The target is a DNA-binding protein from Campylobacter: MNNEIYFEKTLQSLERQFPKRYSLNRKETASVLGIAVSTLDIRIKEGRDVPTYQKIGSAKNSRLIFTLVSIAEYLTNARQKIC

The starting antibody Fv, with its heavy (H:) and light (L:) chains each numbered sequentially: VH: QVQLVQSGAEVKKPGASVKVSCKASGYTFTDYKMHWVRQAPGQGLEWMGRIIVKYDKAKYAPRLQDRVTMTRDTSTSTVYMELSSLRSEDTAVYYCARSEELNSMDYWGQGTTVTVSS VL: DVVMTQSPLSLPVTLGQPASISCKSSQSLEDEDGDSYLHWFQQRPGQSPRRLIYKASNRASGVPDRFSGSGSGTDFTLKISRVEAEDVGVYYCMQNMHFPNTFGQGTRLEIK

A model of the two together, with the target as the first chain:
């Protein structure tokens, strides 16, 4: 089932939680997903089961950003797997 | 006052591409989604896809996904729809239409006629 | 794709009389909160479509109160209590519950 309204509601909810934000950092994203930051970091290293993200900055000081839309897409796909 | 003003009519040959623009005014451009809907002569409406302007993130009807691209320019408050590998079946009026999150399209552009003839 | 079936496809109506247009979807358009994501549009001759009703029964701003929508789930109705000359055009239902968004085939309303 391709639930477009669930995606729309999820994105709207994230935008209410993070008003005027475009993206979340690593810690905020882990909190929204309901996982430890260390779990998120492992998944990032393994290249699996994370929202799409961008790296910003130098190799030593890069930071990860996750757009609200990519988080909403991830959560929508995770719901489809359970349902 | 919300306005969506589209680019002018186009005549194209099969195999070419067309890029239609839709300039928005009278509202906060990044707060809304933009849809594209087309209507072949004497036919009904066909949804083509939408772009979430804030994120520059588009989603396309599966029948058109390999040929359509939607982009936006926030500095000019303009959305673009490009359709490639044109066929005579693509002859239609192309509309842009704004929507809020959970609601349907509330304001529509004036339409752009694209004619594909061999 | 969700198929949206309108009936009738052609609707001649006497001026001042009521009109009723049916739209049926191949899948439920109802979410967990009981909202149905079915919308109605009017296209007058030579014009762009305009929104009449959103989420089955909510009249859009500037739409006369002679227009009303009802129904839920898979069966929906647009009613015009007293048809006026300006109501001539084609009426479309559309769903945005399921990807991709889909329209009904349209109902042409004419004054006889």
């Amino acid at each position: 089932m391709n639930n477009e309204i669930y995606f729309e509601k999820t994105l709207q909810s994230l935008e209410r939680q993070f008003p005027k934000r475009y993206s979340l950092n690593r810690k905020e994203t882990a909190s929204v997903l309901g996982i430890a930051v260390s779990t998120l970091d492992i998944r990032i290293k393994e290249g699996r089961d994370v929202p799409t993200y961008q790296k910003i900055g130098s190799a030593k000081n890069s930071r990860l950003i996750f757009t609200l839309v990519s988080i909403a897409e991830y959560l929508t796909n995770a719901r489809q797997k359970i349902c | 006052q919300v306005q969506l003003v589209q680019s002018g009519a186009e005549v194209k040959k099969p195999g070419a591409s067309v890029k239609v623009s839709c300039k928005a005014s009278g509202y906060t451009f990044t707060d809304y989604k933009m849809h594209w809907v087309r209507q072949a002569p004497g036919q009904g409406l066909e949804w083509m896809g939408r772009i979430i302007v804030k994120y520059d993130k588009a989603k396309y009807a599966p029948r058109l996904q390999d040929r359509v691209t939607m982009t936006r320019d926030t500095s000019t408050s303009t959305v673009y729809m490009e359709l490639s590998s044109l066929r005579s079946e693509d002859t239609a009026v192309y509309y842009c239409a704004r929507s809020e999150e959970l609601n349907s399209m509330d304001y529509w552009g004036q339409g752009t006629t694209v004619t594909v003839s061999s | 794709d969700v198929v949206m079936t309108q009936s009738p496809l052609s609707l001649p109506v006497t001026l001042g009389q009521p009109a009723s247009i049916s739209c049926k979807s191949s899948q439920s358009l109802e979410d967990e909160d009981g909202d149905s994501y079915l919308h109605w549009f009017q296209q007058r001759p030579g014009q762009s479509p305009r929104r009449l009703i959103y989420k089955a029964s909510n009249r859009a701003s500037g739409v006369p109160d002679r227009f009303s929508g009802s129904g839920s789930g898979t069966d929906f109705t647009l009613k015009i209590s007293r048809v006026e000359a300006e109501d001539v055009g084609v009426y479309y239902c559309m769903q945005n519950m399921h990807f991709p968004n889909t329209f009904g085939q349209g109902t042409r309303l004419e004054i006889k």

Every structure and effect on binding described here comes from computation, not from an experiment.

## Trial 1: Arginine in CDR-L3

Problem: Is L:M97R an upgrade over the starting design for binding?

Solution: No, it's a predicted sideways move. L:Met97 rests against target Ile5 and forms a backbone hydrogen bond with Glu4. Arginine keeps the packing but bonds to target Asn3 instead, apparently an even trade. The start remains the running best.

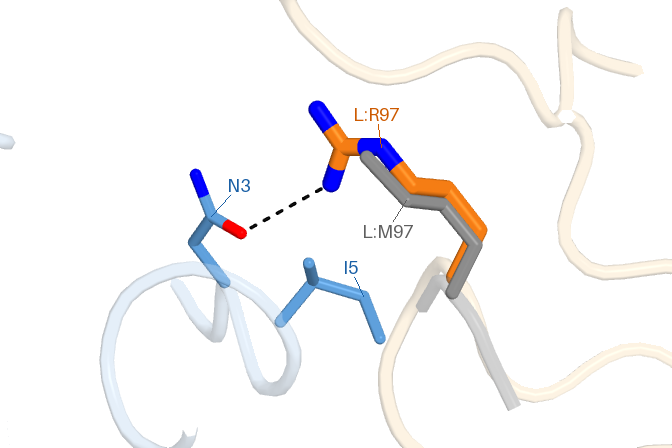
L:M97R near target Asn3 and Ile5, with the old side chain gray, the new one orange and target residues blue. These views use one predicted model apiece and draw its polar contacts as dashes; the description keeps to bonds found in a majority of the models.

## Trial 2: Glycine and histidine in CDR-H2

Problem: Is H:K54G/H:Y55H deleterious to binding of the target?

Solution: No, it is computed to be neutral. Glycine gives up the salt bridge from H:Lys54 to target Glu15. Histidine, like H:Tyr55, nestles against target Leu11, Tyr22, Leu68 and Val69 while hydrogen-bonding to Glu15, so another polar ring seems able to do this job.

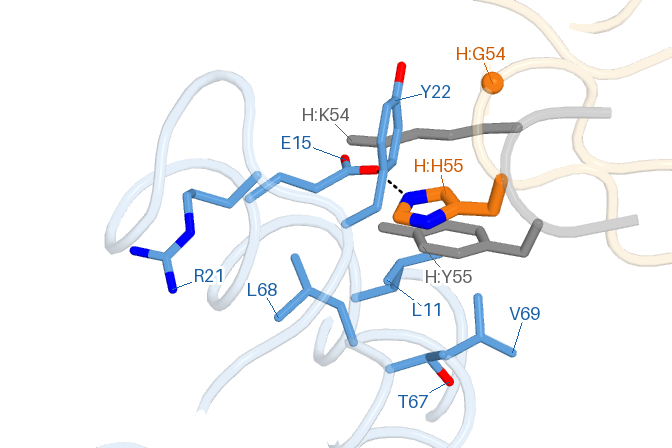
H:K54G/H:Y55H beside target Leu11, Glu15, Tyr22, Leu68 and Val69.

## Trial 3: Aspartate and alanine in CDR-H2

Problem: If H:K54D/H:Y55A were made, would binding suffer?

Solution: Yes, predicted binding would suffer badly, and no reliable pose emerges. Alanine removes the ring that covers the target's hydrophobic patch, while aspartate puts a negative charge where lysine paired with target Glu15. Either could contribute.

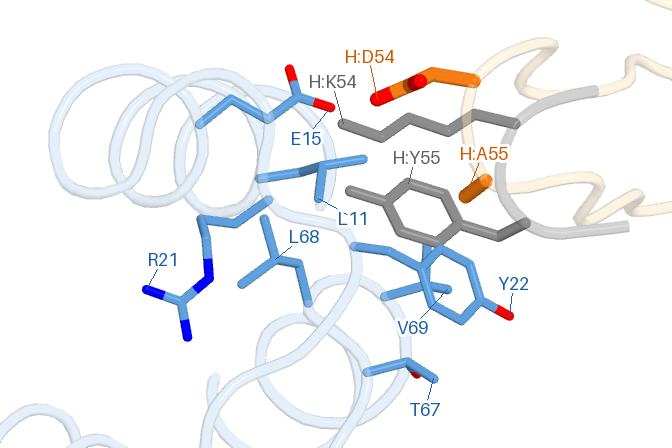
H:K54D/H:Y55A with target Leu11, Glu15, Tyr22 and their neighbors.

## Trial 4: Two tyrosines and an asparagine

Problem: Is H:Y55G/L:Y37F/L:N96D an upgrade over the running best?

Solution: No, it's a steep predicted downgrade, with no trustworthy placement on the target. Losing the H:Tyr55 side chain is a plausible cause. However, L:Tyr37 also loses its hydroxyl beside target Ile5, and L:Asn96 turns acidic near target Glu4.

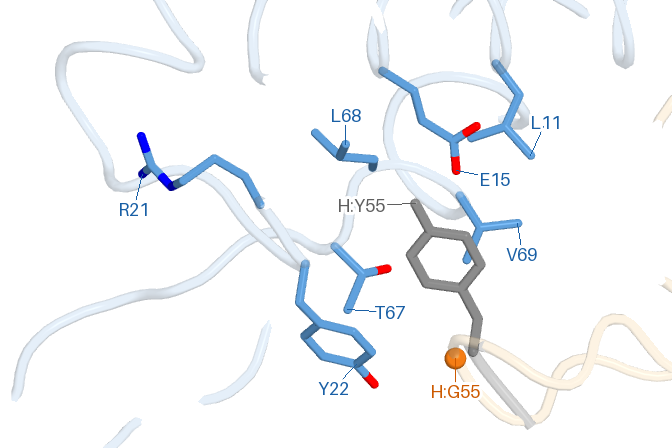
H:Y55G laid onto the earlier design's pose, near target Leu11, Glu15 and Tyr22.

## Trial 5: A hydroxyl in CDR-L3

Problem: Is L:F99Y deleterious to binding?

Solution: No, the modelled effect is neutral. Tyrosine keeps the backbone hydrogen bond to target Asn2 and adds some packing there. A main-chain bond needs no particular ring, which may explain the indifference.

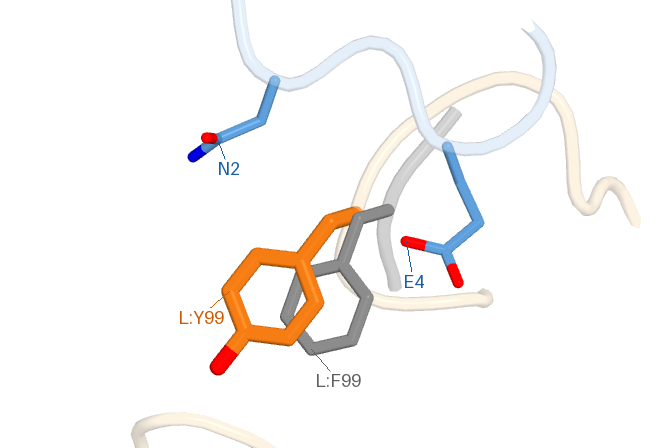
L:F99Y beside target Asn2 and Glu4.

## Trial 6: Two heavy-chain loops

Problem: Would binding suffer with H:Y55L/H:L102N?

Solution: Yes, it is expected to suffer severely, and the binder finds no convincing pose. Leucine is hydrophobic but cannot reproduce the hydrogen bond from H:Tyr55 to target Glu15. Asparagine, meanwhile, replaces a leucine that lies against target Glu8 and Lys9, so the blame may be shared.

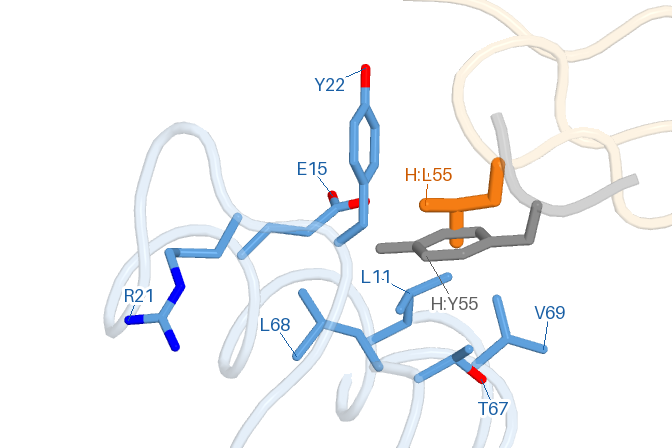
H:Y55L among target Leu11, Glu15, Tyr22, Leu68 and Val69.

## Trial 7: Three hydrophobic positions

Problem: Is H:I52T/L:M97F/L:F99M an upgrade for binding?

Solution: No, it's a computed downgrade. The smaller, polar H:Thr52 loses isoleucine's contact with target Phe7, and L:Met99 loses the backbone bond to target Asn2. L:Phe97 preserves its position's contacts and adds target Asn3, making the other two swaps likelier culprits.

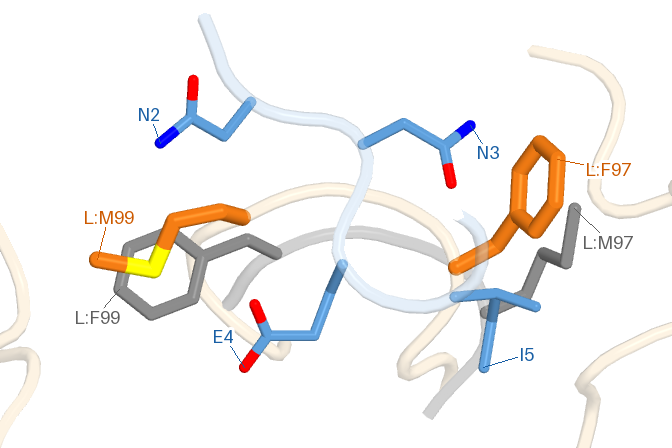
L:M97F/L:F99M alongside target Asn2, Asn3, Glu4 and Ile5.

## Trial 8: Lysine in CDR-H3

Problem: Is H:S99K deleterious to binding of the target?

Solution: No; it is predicted to be advantageous. H:Ser99 makes no lasting contact, whereas the longer, positive lysine reaches target Glu8. H:Lys33 loses its own salt bridge to that glutamate, suggesting that the new lysine is the better-placed partner. This becomes the running best.

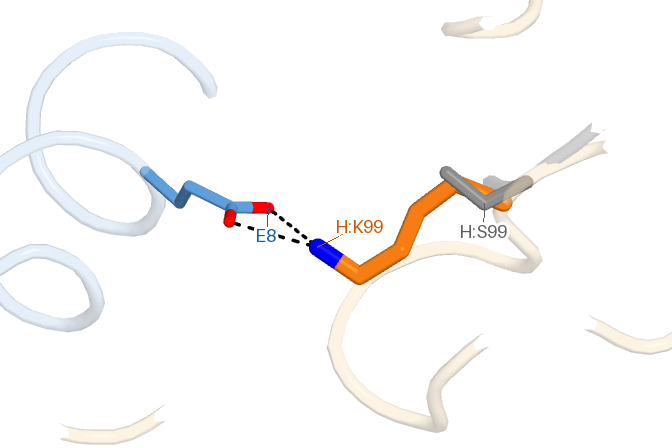
H:S99K and target Glu8.

## Trial 9: Three swaps across CDR-H2

Problem: If H:I52V/H:Y55I/H:K57N were made, would binding suffer?

Solution: Yes, modelled binding would suffer greatly, leaving no dependable pose to inspect. The swaps shorten H:Ile52 beside target Phe7, shorten H:Lys57 beside target Val69 and remove the H:Tyr55 ring. That last loss is common to every collapse so far, though never tested alone.

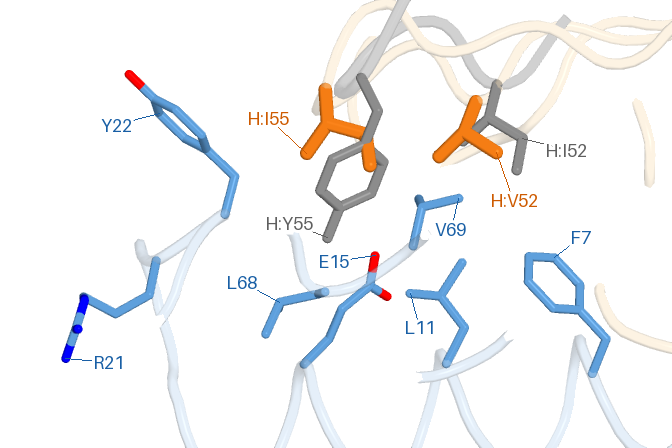
H:I52V/H:Y55I near target Phe7, Leu11, Glu15 and Val69.

## Trial 10: Arginine, tryptophan and asparagine

Problem: Is H:K57R/L:Y37W/L:H98N an upgrade over the running best?

Solution: Yes, it's a predicted upgrade, and all three swaps carry forward. H:Arg57 keeps lysine's packing against target Val69, adding a hydrogen bond to Ser70 and a salt bridge to Glu73, as suits its broad guanidinium group. L:Trp37 covers target Ile5 as tyrosine did, and L:Asn98, like histidine, only grazes the target's N-terminus.

Elsewhere, H:Lys33 regains its bridge to target Glu8, L:Glu32 pairs with target Arg79, and L:Met97 adds a backbone bond to target Ile5. No single swap can claim the gain.

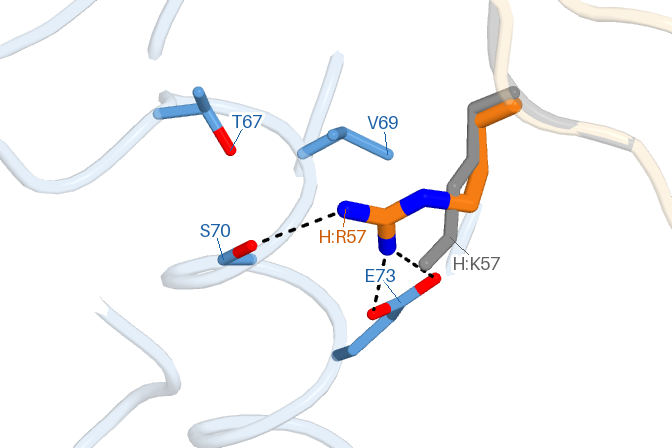
H:K57R with target Thr67, Val69, Ser70 and Glu73.

## Trial 11: Glutamate in CDR-L1

Problem: Is L:Q27E deleterious to binding?

Solution: No, it is neutral in the prediction. Glutamine only brushes target Met1, and glutamate finds no stable partner, so this position seems peripheral. H:Lys33 also stops packing against target Glu8, at no evident cost.

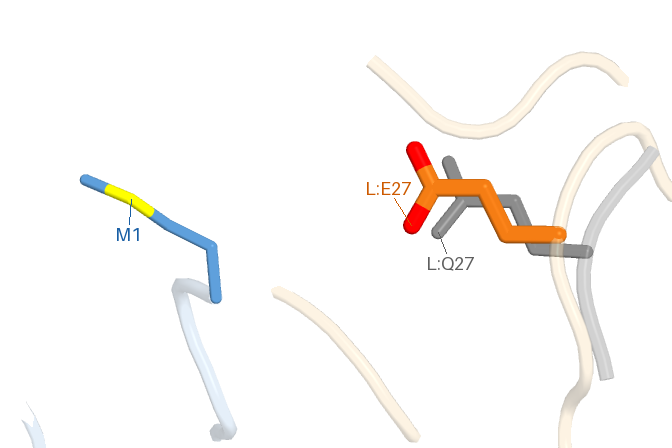
L:Q27E and target Met1.

## Trial 12: Arginine and two aromatics

Problem: Would binding suffer under H:K33R/H:R50F/H:Y55W?

Solution: Yes, computed binding would suffer. H:Trp55 retains tyrosine's contacts, and H:Arg33 still bridges to target Glu8, though without the packing. H:Phe50, however, cannot replace arginine's salt bridge to target Glu4.

H:Lys59 loses Glu4 too, and hydrogen bonds to target Arg21 and Ser70 disappear. New links to Glu4 from H:Lys99 and L:Asn101 apparently fail to compensate.

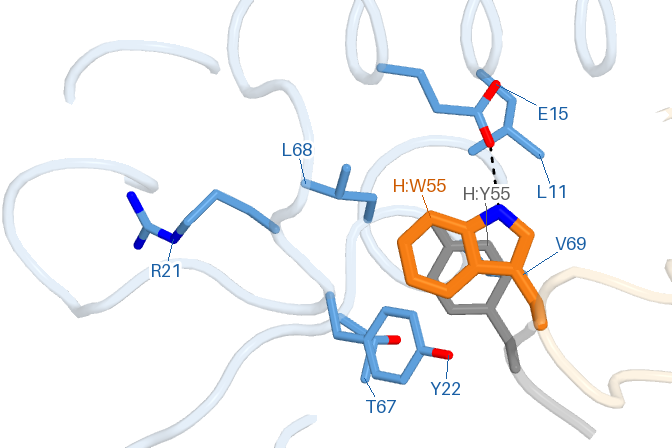
H:Y55W amid target Leu11, Glu15, Tyr22, Leu68 and Val69.

## Trial 13: From acid to amide

Problem: Is H:D56N an upgrade for binding?

Solution: No, it's modelled as a sideways move. Neither aspartate nor asparagine holds a contact with the target here, so removing the charge probably matters little.

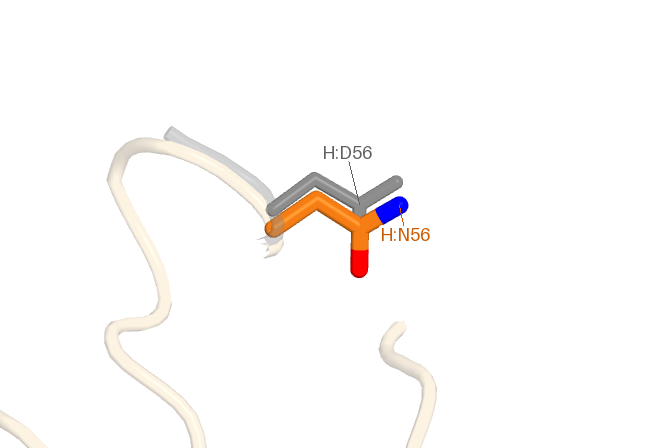
H:D56N, with no target residue near enough to draw.

## Trial 14: Two tyrosines and a threonine

Problem: Is H:K99Y/L:D33T/L:M97Y deleterious to binding?

Solution: No, it is expected to be neutral. H:Tyr99 trades the salt bridge with target Glu8 for a hydrogen bond and packing, H:Lys33 lets go of Glu8, and L:Thr33 gives up the bridge to target Lys9.

Gains may offset these losses: L:Tyr97 adds packing against target Asn3, L:Trp37 reaches Lys9, and the H:Leu102 backbone bonds to Glu8.

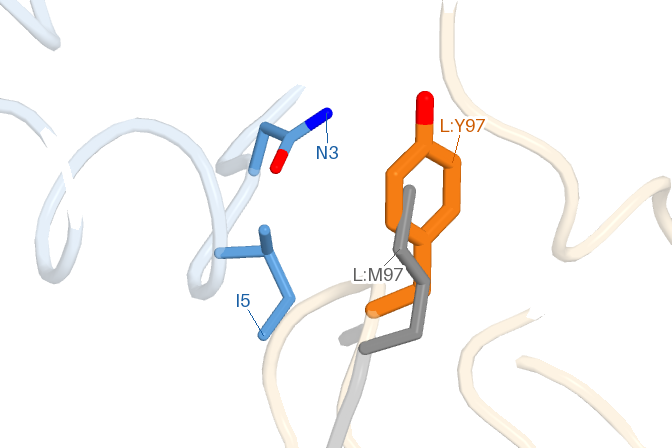
L:M97Y beside target Asn3 and Ile5.

## Trial 15: Tryptophan and serine

Problem: If H:K33W/L:F99S were made, would binding suffer?

Solution: No, predicted binding would actually improve, and the pair joins the running best. H:Trp33 gives up lysine's salt bridge to target Glu8 but lies against both Phe7 and Glu8. With H:Lys99 already supplying the charge, a broad ring may be more useful here.

L:Ser99 sheds phenylalanine's packing against target Asn2 yet keeps the backbone bond. H:Leu102 gains a backbone hydrogen bond to Glu8, while H:Lys54 loses its bond to target Arg21. Neither swap is tested alone.

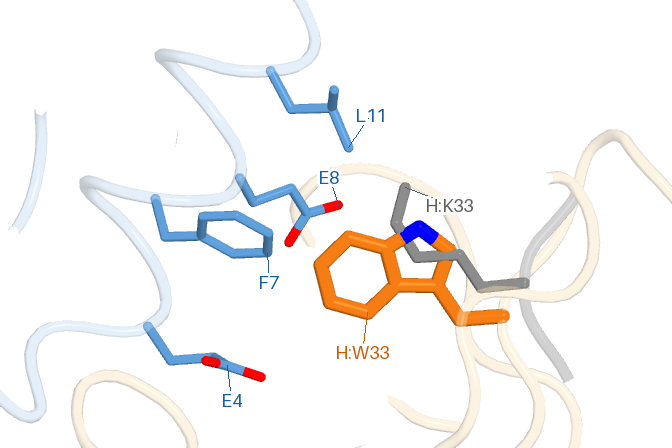
H:K33W with target Glu4, Phe7, Glu8 and Leu11.

## Trial 16: Isoleucine and phenylalanine

Problem: Is H:E101I/L:N96F an upgrade over the running best?

Solution: No, it's a computed sideways move. H:Ile101 replaces a hydrogen bond to target Gln12 with packing, seemingly of similar value. L:Phe96, like asparagine, merely skims target Glu4 and Ile5.

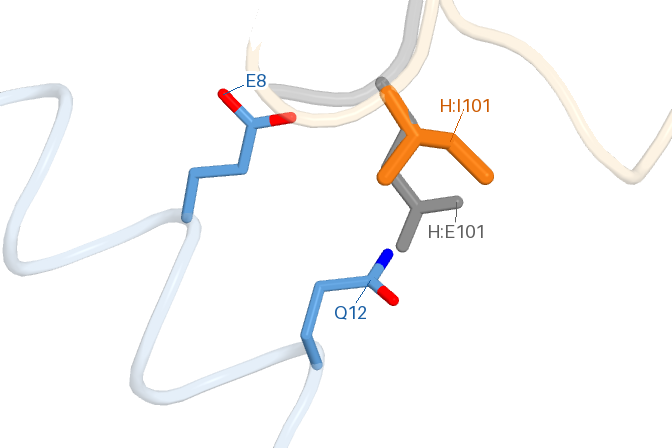
H:E101I near target Glu8 and Gln12.

## Trial 17: Isoleucine and leucine

Problem: Is H:E101I/L:M97L deleterious to binding?

Solution: No, the predicted effect is neutral. This time H:Ile101 hardly reaches target Gln12, suggesting that glutamate's hydrogen bond is dispensable. L:Leu97 keeps methionine's backbone bonds to target Glu4 and Ile5, along with the Ile5 packing.

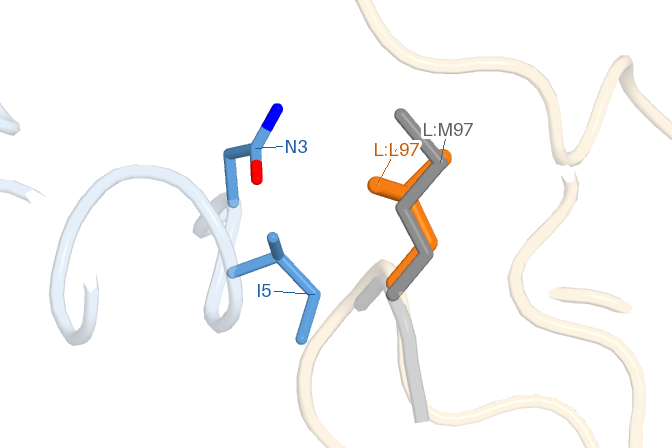
L:M97L beside target Asn3 and Ile5.

## Trial 18: Leucine alone

Problem: Would binding suffer with L:M97L by itself?

Solution: No, modelled binding would hold steady. Leucine, similar to methionine in size and hydrophobicity, again makes the same contacts. H:Arg57 picks up packing against target Glu73, but the running best stays unchanged.

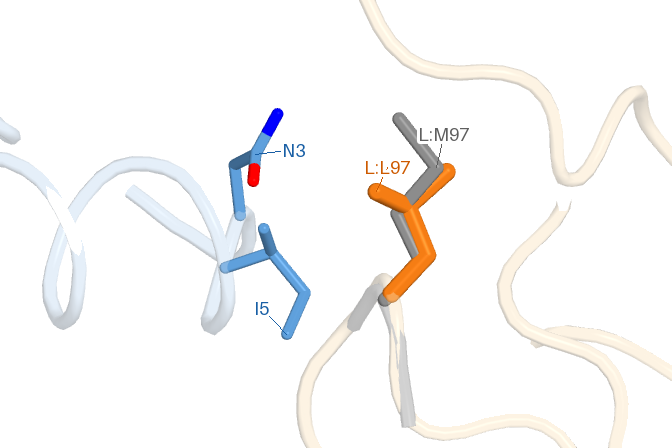
L:M97L with target Asn3 and Ile5.

## What this target wants

The overall best carries H:K33W/H:K57R/H:S99K/L:Y37W/L:H98N/L:F99S and is predicted to bind far better than the start, with a confidently modelled interface.

Its sequence: VH: QVQLVQSGAEVKKPGASVKVSCKASGYTFTDYWMHWVRQAPGQGLEWMGRIIVKYDRAKYAPRLQDRVTMTRDTSTSTVYMELSSLRSEDTAVYYCARKEELNSMDYWGQGTTVTVSS VL: DVVMTQSPLSLPVTLGQPASISCKSSQSLEDEDGDSWLHWFQQRPGQSPRRLIYKASNRASGVPDRFSGSGSGTDFTLKISRVEAEDVGVYYCMQNMNSPNTFGQGTRLEIK

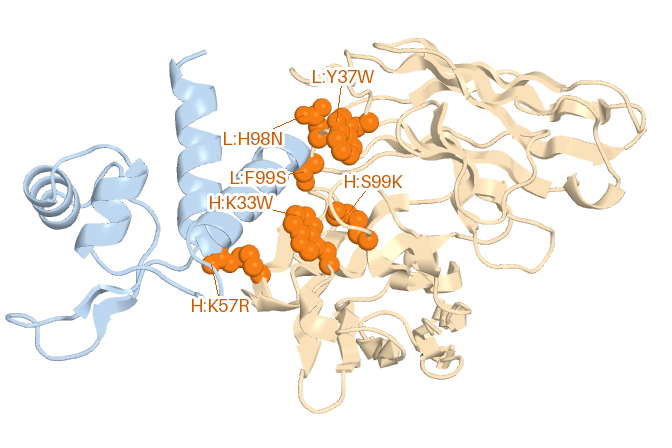
The final complex, with the target pale blue, the binder pale orange and side chains that differ from the start as orange spheres.

The predictions favor a hydrogen-bonding aromatic ring at H:55, covering target Leu11, Tyr22, Leu68 and Val69 while reaching Glu15. Tyrosine, histidine and tryptophan all make those contacts. They also favor complementary charges: H:Lys99 for target Glu8, the only gain traced to a single swap, plus H:Arg50 for Glu4 and H:Arg57 for Glu73.

In the favored design, hydrophobic H:Trp33 and H:Ile52 meet target Phe7, L:Trp37 covers Ile5, and H:Leu102 lies along Glu8 and Lys9. L:97 and L:99 hold the target's N-terminal stretch largely through backbone bonds and accept varied side chains.

Above all, the predictions argue against small or aliphatic residues at H:55. They also caution against removing the charge at H:50 or shrinking H:Ile52, although each of these warnings rests on swaps made in combination.